# Designing a minibinder for a halobacterial winged helix-turn-helix protein

The surface this binder covers runs along a helix near the target's C-terminus, a largely nonpolar strip with polar edges, and continues into the following loop. The target is a winged helix-turn-helix protein from Halobacteria. Every structure and binding outcome here is predicted by computation rather than measured.

Target sequence: MSSGPRPVSLTLTAQDRSDLEAVTRRATSSQRDGFRARIVLLAAEGYNNTEIATELSCTRKTVRKWRGRFAETGRAGLADAARPGCPPTYDDSVRALITAIACELPSKRNLPLSRLSITDVHMVAVTEIDHCPSPSTIAAWLKQAAIKPWTCTSWKRPRDPEFAQKAAPVLDLYNGTWNDKDLTERDVIICADEKTAIKARARHRSPPGPGTSMRVEHEYERHGGCTYQAALNASTGEVYGRCVTRNTRANFERLVEEVMSHPICSAADRVFWILDNGSAHHPNTFTWWLKKQYDNVEVLHLPKGGSWLNQIELYFAVLTRKALTGGSFASVVELMHQIAGFEVLWNAVPEPFEWTYTTKDLEKLLERHPTIE

Starting binder: MSKKFDLEELKEDGDKIREWKRQNPNMTEKQKKMFFKLWKAMWRAIKSGDEDDFEEFKEMLEKFLKS

Here is the predicted structure of the unmutated complex.
Amino acid sequence: MSSGPRPVSLTLTAQDRSDLEAVTRRATSSQRDGFRARIVLLAAEGYNNTEIATELSCTRKTVRKWRGRFAETGRAGLADAARPGCPPTYDDSVRALITAIACELPSKRNLPLSRLSITDVHMVAVTEIDHCPSPSTIAAWLKQAAIKPWTCTSWKRPRDPEFAQKAAPVLDLYNGTWNDKDLTERDVIICADEKTAIKARARHRSPPGPGTSMRVEHEYERHGGCTYQAALNASTGEVYGRCVTRNTRANFERLVEEVMSHPICSAADRVFWILDNGSAHHPNTFTWWLKKQYDNVEVLHLPKGGSWLNQIELYFAVLTRKALTGGSFASVVELMHQIAGFEVLWNAVPEPFEWTYTTKDLEKLLERHPTIE
Amino acid sequence: MSKKFDLEELKEDGDKIREWKRQNPNMTEKQKKMFFKLWKAMWRAIKSGDEDDFEEFKEMLEKFLKS
């Protein structure tokens, strides 16, 4: 039986040791080249994967990768595509990381009106990516991925004739007032909705074609889907969610019961529920049920075309970008499990979205887009 | 089928982080850097389901909670 963490034995030639040591000493060596060389040198000295990972502040998986590559192909195995003397070639994993960084930063910015500068994305990326792409490269990649951290989708005048009337109290709540009076710390704003038709898809790696090696083809198997019913506390950033197979009123009522049972809501002077007019939230029945169950609740129904007013949609956008896009899920259970895990991660560091859009901003927008027929 | 990690254990870990933050609202710059690395390790472990990634996350969590 093996004693555990001595996976790959390395023997270095004198030349390999000398070359690797030179890489680690040169001021002109990239951090990536030096890092990989240090992994191999430590492995040759007999350190196990855990010891190397600790010393170099990386994962055991990373250590196994580079140790194993060197064992198989020597120094050539430590290279990416074109080294030395060639410019770095960025693979799809670097692009995915840049996209993830761009999506992560919105937790510190207003949405949908927030903008991420390319400089902000670059500053984070420099700390996480060896041979970080230039700001201009990052901008090009985010354009190609249809992510525009410095722009928002064009707003169109909504058809709801009561849009401004319904939107104003919601915008006032987000800016700290209700009926012209300031909110207190015992007033709670809950933004809730459902994200429907979330599909569990499993990516299959395709064999590389001639001239397209290492390219991952997008081929999916479909394994069903779910609905994620979720509520955001706009003041704390906490999210309470439930994955369900059917988007029913009964299931949404269970979400409400869970939210209202939390101490911040049960002890609150008022809990404002911001909802769309979907069938599970119909004003004539759901609103009356909610007010009968809880004596401290106010319900605000969003105008038609006003989904951007619901802050839970910002969370759904973050969830989609970080947890769902590009994900591979073998089953609905695996999908639901990752959604639940993301919710736990979010709630370990809950931060409210910074909302700056006001009723005055809406008035200006509507003045620029007069009534259409 | 299958869950790649124990969700209830993860919830307990998240609760420890949240309680630590409640008790330590004014983090030092060193604590902020540790927290950021911890958060990223947590997410990486959730996505991968890899035992090594969870071991790394757990080690970082223990150090963070003592900071």
């Amino acid at each position: 039986m093996s004693s555990g963490p001595r996976p790959v034995s390395l023997t270095l030639t004198a030349q390999d040791r000398s070359d690797l040591e030179a890489v680690t000493r040169r001021a002109t060596s990239s951090q990536r080249d030096g890092f990989r060389a240090r992994i191999v040198l430590l492995a040759a000295e007999g350190y196990n994967n855990t010891e190397i990972a600790t010393e170099l502040s990386c994962t055991r998986k990373t250590v196994r990768k580079w140790r194993g590559r060197f064992a198989e192909t020597g120094r050539a195995g430590l290279a990416d595509a074109a080294r030395p003397g060639c410019p770095p070639t960025y693979d799809d994993s670097v692009r995915a990381l840049i996209t993830a960084i761009a999506c992560e930063l919105p937790s510190k910015r207003n949405l949908p009106l927030s903008r991420l500068s390319i400089t902000d994305v670059h500053m984070v990326a420099v700390t996480e990516i060896d041979h970080c792409p230039s700001p201009s490269t990052i901008a090009a990649w985010l354009k190609q991925a249809a992510i525009k951290p410095w722009t928002c989708t064009s707003w169109k005048r909504p058809r709801d004739p009561e849009f401004a009337q319904k939107a104003a109290p919601v915008l006032d709540l987000y800016n700290g007032t209700w009926n012209d009076k300031d909110l207190t710390e015992r007033d709670v704003i809950i933004c809730a909705d459902e994200k429907t038709a979330i599909k569990a898809r499993a990516r299959h790696r395709s064999p590389p074609g001639p001239g397209t090696s290492m390219r991952v083809e997008h081929e999916y198997e479909r394994h069903g889907g779910c609905t994620y019913q979720a509520a955001l506390n706009a003041s704390t950033g906490e999210v309470y969610g439930r994955c369900v197979t059917r988007n029913t009123r009964a299931n949404f009522e269970r979400l409400v019961e869970e939210v209202m049972s939390h101490p911040i809501c049960s002890a609150a002077d008022r809990v404002f529920w911001i909802l769309d007019n979907g069938s599970a939230h119909h004003p004539n029945t759901f609103t009356w049920w909610l007010k009968k169950q809880y004596d401290n609740v106010e319900v605000l129904h969003l105008p038609k075309g006003g989904s951007w007013l619901n802050q839970i949609e910002l969370y759904f956008a973050v969830l989609t970008r970080k947890a769902l896009t590009g994900g591979s899920f073998a089953s609905v259970v695996e999908l639901m499990h990752q959604i639940a895990g993301f919710e736990v991660l979010w709630n370990a560091v809950p931060e409210p979205f910074e909302w700056t859009y006001t009723t005055k901003d809406l008035e200006k927008l509507l003045e620029r887009h007069p009534t259409i027929e | 089928m299958s869950k790649k990690f124990d969700l209830e254990e993860l919830k307990e870990d998240g609760d420890k982080i949240r309680e630590w933050k409640r008790q330590n609202p004014n983090m030092t710059e060193k604590q902020k850097k540790m927290f950021f690395k911890l958060w990223k390790a947590m997410w990486r472990a959730i996505k991968s389901g890899d035992e090594d990634d969870f071991e790394e996350f757990k080690e970082m969590l223990e150090k963070f909670l003592k900071s």

The binder has 67 residues in three helices and their loops, so residues numbered above 100 belong to the target. Each trial modifies the best design so far and is compared with it.

## Trial 1: L7D

Problem: L7, in binder helix 1, rests against target A340. Does L7D undermine predicted binding?

Solution: Yes, severely, and it is dropped. D7 hydrogen-bonds to H337, but the binder shifts, losing F5's backbone hydrogen bond to H337 and W43's contact with K322. A carboxylate probably suits this nonpolar spot poorly.

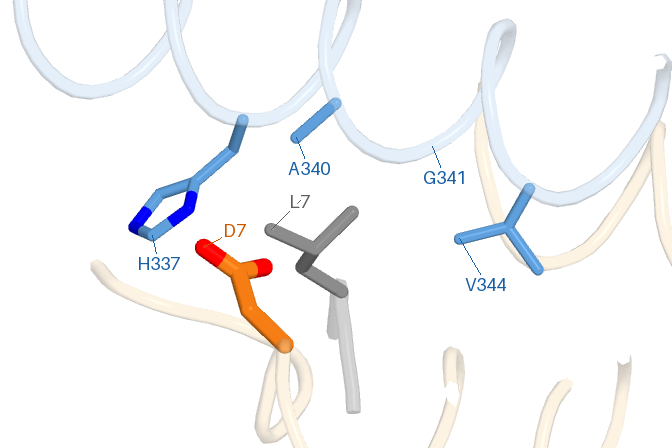
L7D beside target H337, A340, G341 and V344, with the old side chain gray, the new one orange and target residues blue. Dashes in these pictures mark polar contacts in a single prediction; some don't hold up in repeat predictions, and the text doesn't count them.

## Trial 2: K4R and K40W

Problem: K4, in the binder's opening loop, grazes E334 and H337, while K40 in helix 2 has no steady partner. The K4R/K40W variant and the best design so far are predicted to bind about equally: true or false?

Solution: True, and neither substitution is kept. Neither new side chain settles on the target, which may explain the tie, although W43 loses touch with K322.

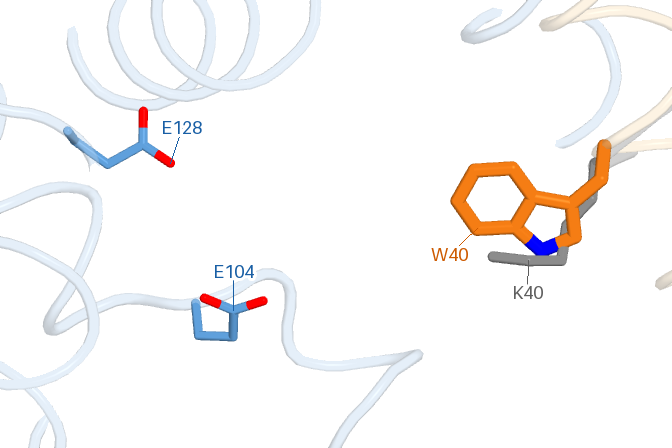
K40W with target E104 and E128.

## Trial 3: F5T and L7F

Problem: Binder loop residue F5 lies against H337 and G341 and makes a backbone hydrogen bond to H337. L7 touches A340. How do F5T and L7F change predicted binding?

Solution: They erode it sharply and are discarded. The binder cannot be placed reliably. Losing F5's ring or crowding position 7 could be responsible.

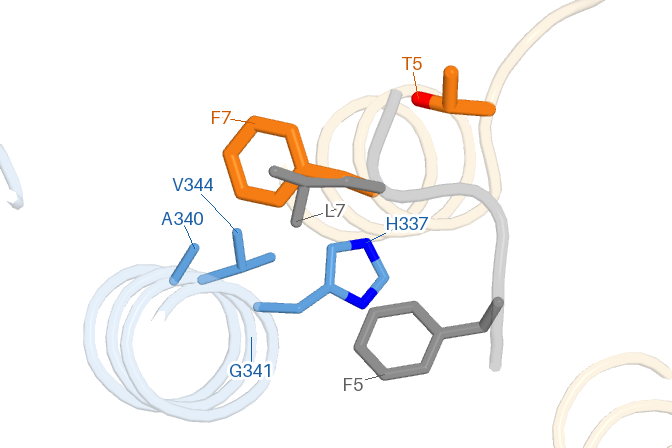
F5T and L7F laid onto the earlier pose, with target H337, A340, G341 and V344.

## Trial 4: L10A and K47Y

Problem: L10 in binder helix 1 contacts V344, and K47 in helix 2 brushes K322 and Q338. Is the L10A/K47Y variant predicted to bind worse?

Solution: Yes, far worse, and it is set aside. No dependable bound arrangement emerges. Alanine may be too short to cover V344, but K47Y could also contribute.

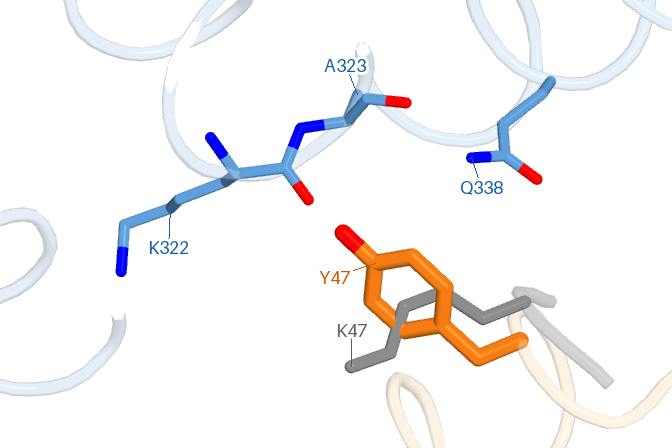
K47Y laid onto the earlier pose, with target K322, A323 and Q338.

## Trial 5: F5Y

Problem: The binder's F5 sits against H337 and G341. How would predicted binding shift with F5Y?

Solution: It would probably not shift, so F5 stays. The binder repositions, and Y5 keeps its H337 contacts and adds a hydrogen bond to that residue's backbone, but leaves G341. Binder R18 reaches P350. An aromatic ring seems to serve here with or without a hydroxyl.

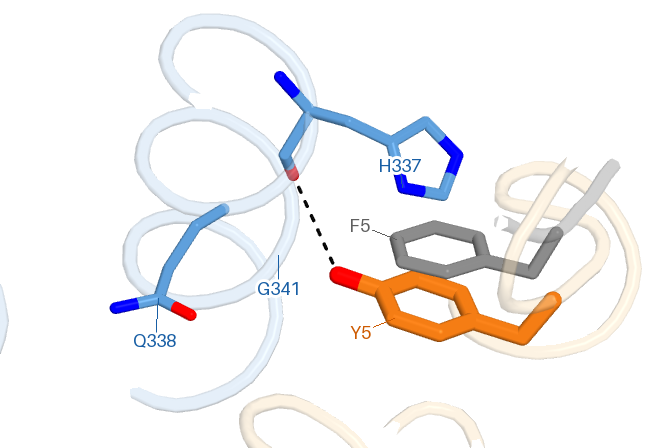
F5Y with target H337, Q338 and G341.

## Trial 6: F5L and D52E

Problem: F5 covers H337 and G341, whereas D52 in binder helix 3 makes no lasting contact. Do F5L and D52E undermine predicted binding?

Solution: Yes, greatly, and both are dropped. The binder moves, and neither new residue holds on to the target. Branched leucine may be a poor replacement for a flat ring against histidine and glycine, though F5L is not tested alone.

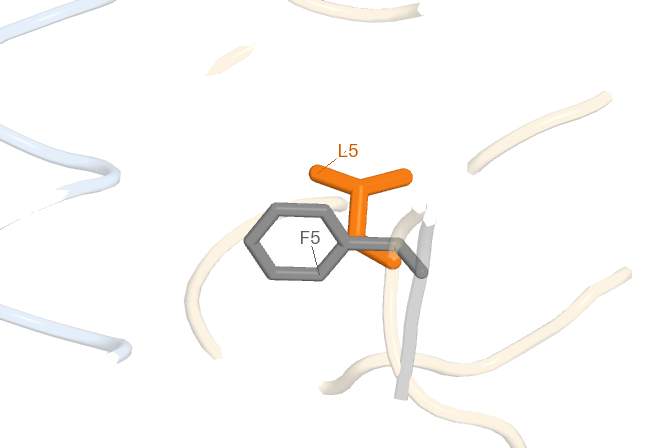
F5L with the old binder laid onto the new pose and no target residue near enough to draw.

## Trial 7: K4L and K63E

Problem: Binder K4 only skims E334 and H337, and K63 in helix 3 has no stable target contact. K4L with K63E leaves predicted binding about equal: true or false?

Solution: False; the variant is predicted to bind better and becomes the best design so far. In a shifted pose, L4 nestles against E334 and H337, while E63 finds no partner. The added packing is a plausible cause, but an effect of the charge changes cannot be excluded.

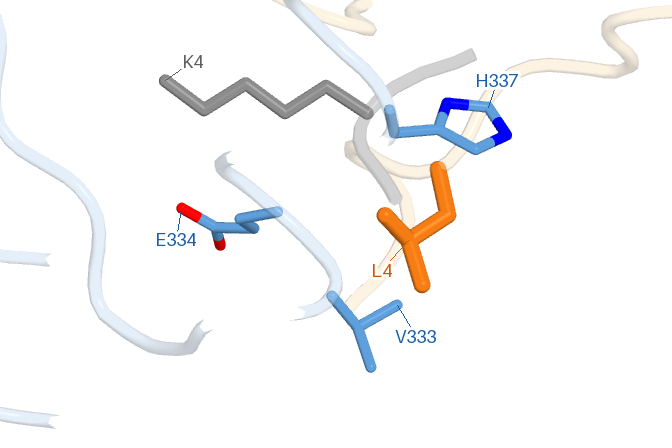
K4L with target V333, E334 and H337.

## Trial 8: K32I

Problem: K32, in binder helix 2, has no consistent contact with the target. Briefly, how does K32I change predicted binding?

Solution: It erodes it heavily, so K32 stays. The variant has no reliable placement on the target, and the contacts do not explain why.

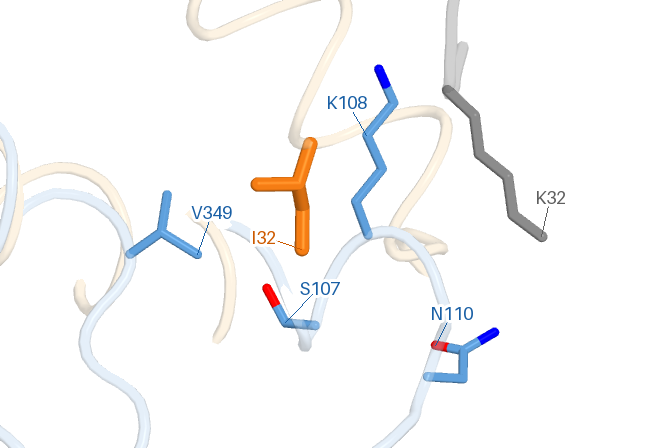
K32I laid onto the earlier pose, with target S107, K108, N110 and V349.

## Trial 9: L10F and F36M

Problem: Binder L10 touches V344, and F36 in helix 2 leans on L105. Is the L10F/F36M variant worse in predicted binding?

Solution: Yes, much worse, and it is discarded. F10 spans G341 and V344, M36 meets V124 instead of L105, and the binder shifts, with W43 leaving Q338. Extra bulk at position 10 or the missing ring at 36 may disturb the fit.

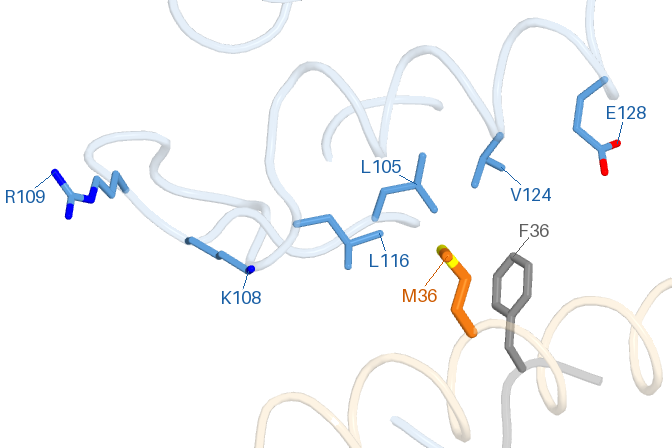
F36M with target L105, K108, R109, L116, V124 and E128.

## Trial 10: K40Q

Problem: K40, in binder helix 2, now lightly touches E128. How would predicted binding shift with K40Q?

Solution: It would likely weaken, so K40 stays. Q40 has no steady partner, the pose changes, and W43 loses Q338. Lost attraction to E128 is a doubtful explanation, since K40W, alongside K4R, also removes this charge at no apparent cost in trial 2.

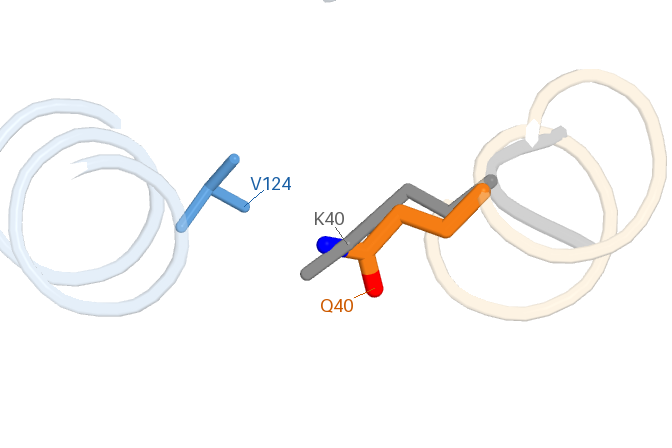
K40Q near target V124, with the old binder laid onto the new pose.

## Trial 11: F5M and K21R

Problem: Binder F5 engages H337 and G341, while K21 in helix 1 just reaches V349. Do F5M and K21R undermine predicted binding?

Solution: Yes, and neither is kept. R21 forms a salt bridge with E351, but M5 merely grazes H337 and G341 and lacks the backbone hydrogen bond. The binder shifts, and W43 loses Q338. As with threonine and leucine, the missing ring at position 5 is a likely but unproven cause.

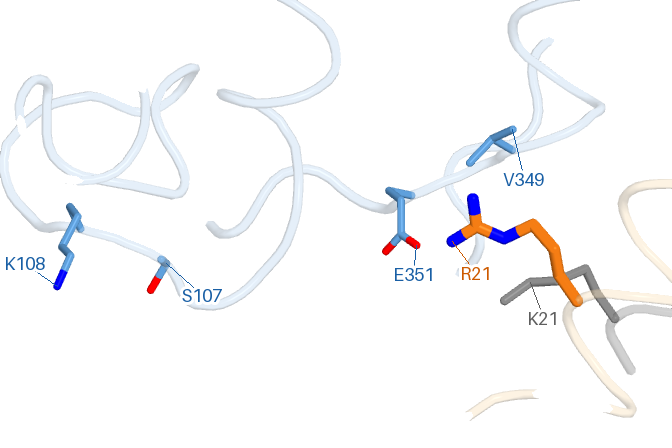
K21R with target S107, K108, V349 and E351.

## Trial 12: F36Y and W39H

Problem: In binder helix 2, F36 contacts L105, and W39 contacts E104, K322 and L345. The F36Y/W39H variant is predicted to bind about as well as the best design so far: true or false?

Solution: False; predicted binding improves, and both substitutions carry forward. The pose adjusts, Y36 retains L105, and H39 packs only against L345. A smaller ring at 39 may let the helix sit more comfortably, though either substitution could be responsible.

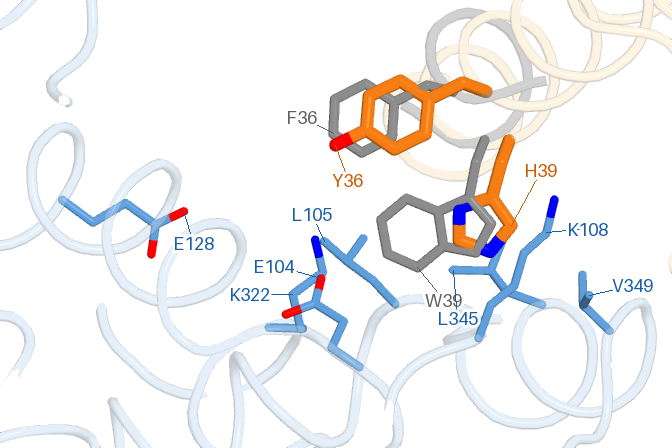
F36Y and W39H amid target residues including E104, L105, K322 and L345.

## Trial 13: F35L

Problem: F35, in binder helix 2, lies against target loop residue V349. In short, what does F35L do to predicted binding?

Solution: It boosts it, and the substitution is kept. L35 still touches V349. H39 gains a hydrogen bond to the L345 backbone and a contact with V349, and binder M42 reaches A348. The smaller side chain probably lets these neighbors settle closer.

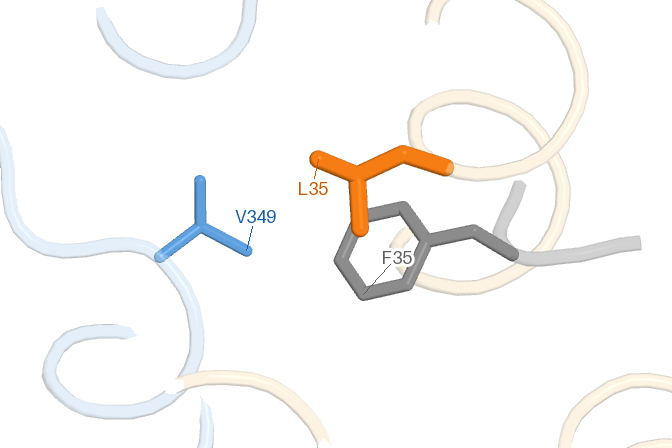
F35L with target V349.

## Trial 14: W43Y

Problem: W43, in binder helix 2, rests on A323, F342 and L345. Is the W43Y variant predicted to bind worse?

Solution: No, it is about equivalent, and W43 stays. Y43 keeps F342 and L345, trading A323 for contact with K322 and a hydrogen bond to its backbone. Elsewhere, L10 gains G341, R18 packs against N347 and A348 instead of P350, and K21 leaves V349. Either aromatic side chain appears to cover this patch adequately.

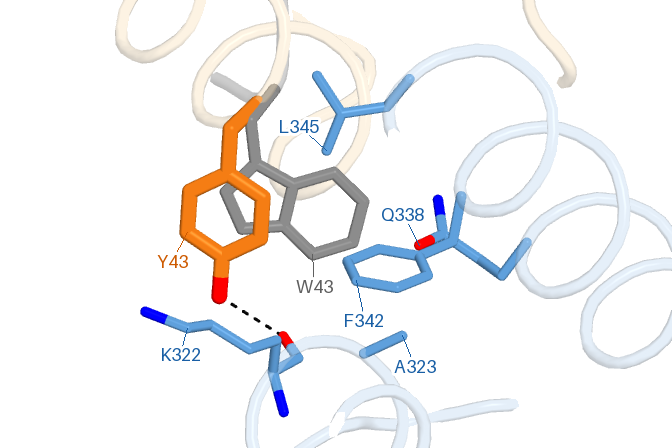
W43Y with target K322, A323, Q338, F342 and L345.

## Trial 15: L4P and L10F

Problem: Binder loop residue L4 contacts H337, and L10 in helix 1 contacts V344. How would predicted binding shift with L4P and L10F?

Solution: It would likely weaken greatly, so both are dropped. P4 scarcely reaches H337, while F10 covers G341 and V344. The binder shifts, bringing L7 to H337 and I46 to F342. R18 packs against N347 but loses its hydrogen bond there and its P350 contact, and K21 leaves V349. Both variants carrying L10F fare badly, suggesting excess bulk, though proline may also constrain the loop.

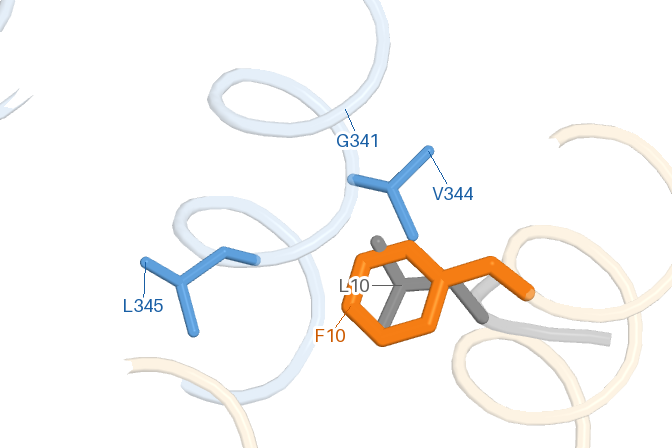
L10F with target G341, V344 and L345.

## The resulting design

The overall best design comes from trial 13 and carries K4L, F35L, F36Y, W39H and K63E. It is predicted to bind far better than the starting binder, with a confidently modelled interface.

Final binder: MSKLFDLEELKEDGDKIREWKRQNPNMTEKQKKMLYKLHKAMWRAIKSGDEDDFEEFKEMLEEFLKS

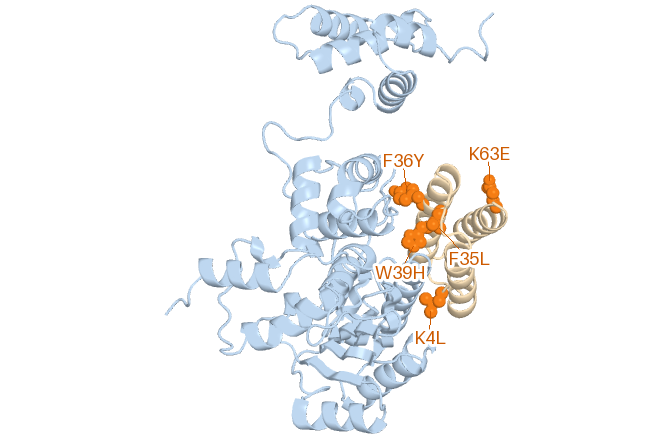
The final complex, with the target pale blue, the binder pale orange and side chains that differ from the start as orange spheres.

## What this target wants from a binder

Around target H337 and G341, the predictions favor an aromatic ring at binder position 5, with leucine at 4 as part of a successful pair. Along helix 1, they favor medium-sized nonpolar side chains: L7 on A340 and L10 on V344. Farther along, R18 and K21 form modelled salt bridges with E238 and E351, respectively.

In helix 2, the favored combination is leucine at 35 against V349, tyrosine at 36, and histidine at 39 bonding to the L345 backbone. Tryptophan or tyrosine at 43 covers F342 and L345, with nonpolar support from M42 and I46, which are never varied.

The predictions argue against L7D, K32I and K40Q, the last two showing that residues with little target contact can still matter. Less directly, because the evidence comes from paired substitutions, they also argue against a nonaromatic residue at 5 and against either alanine or phenylalanine at 10.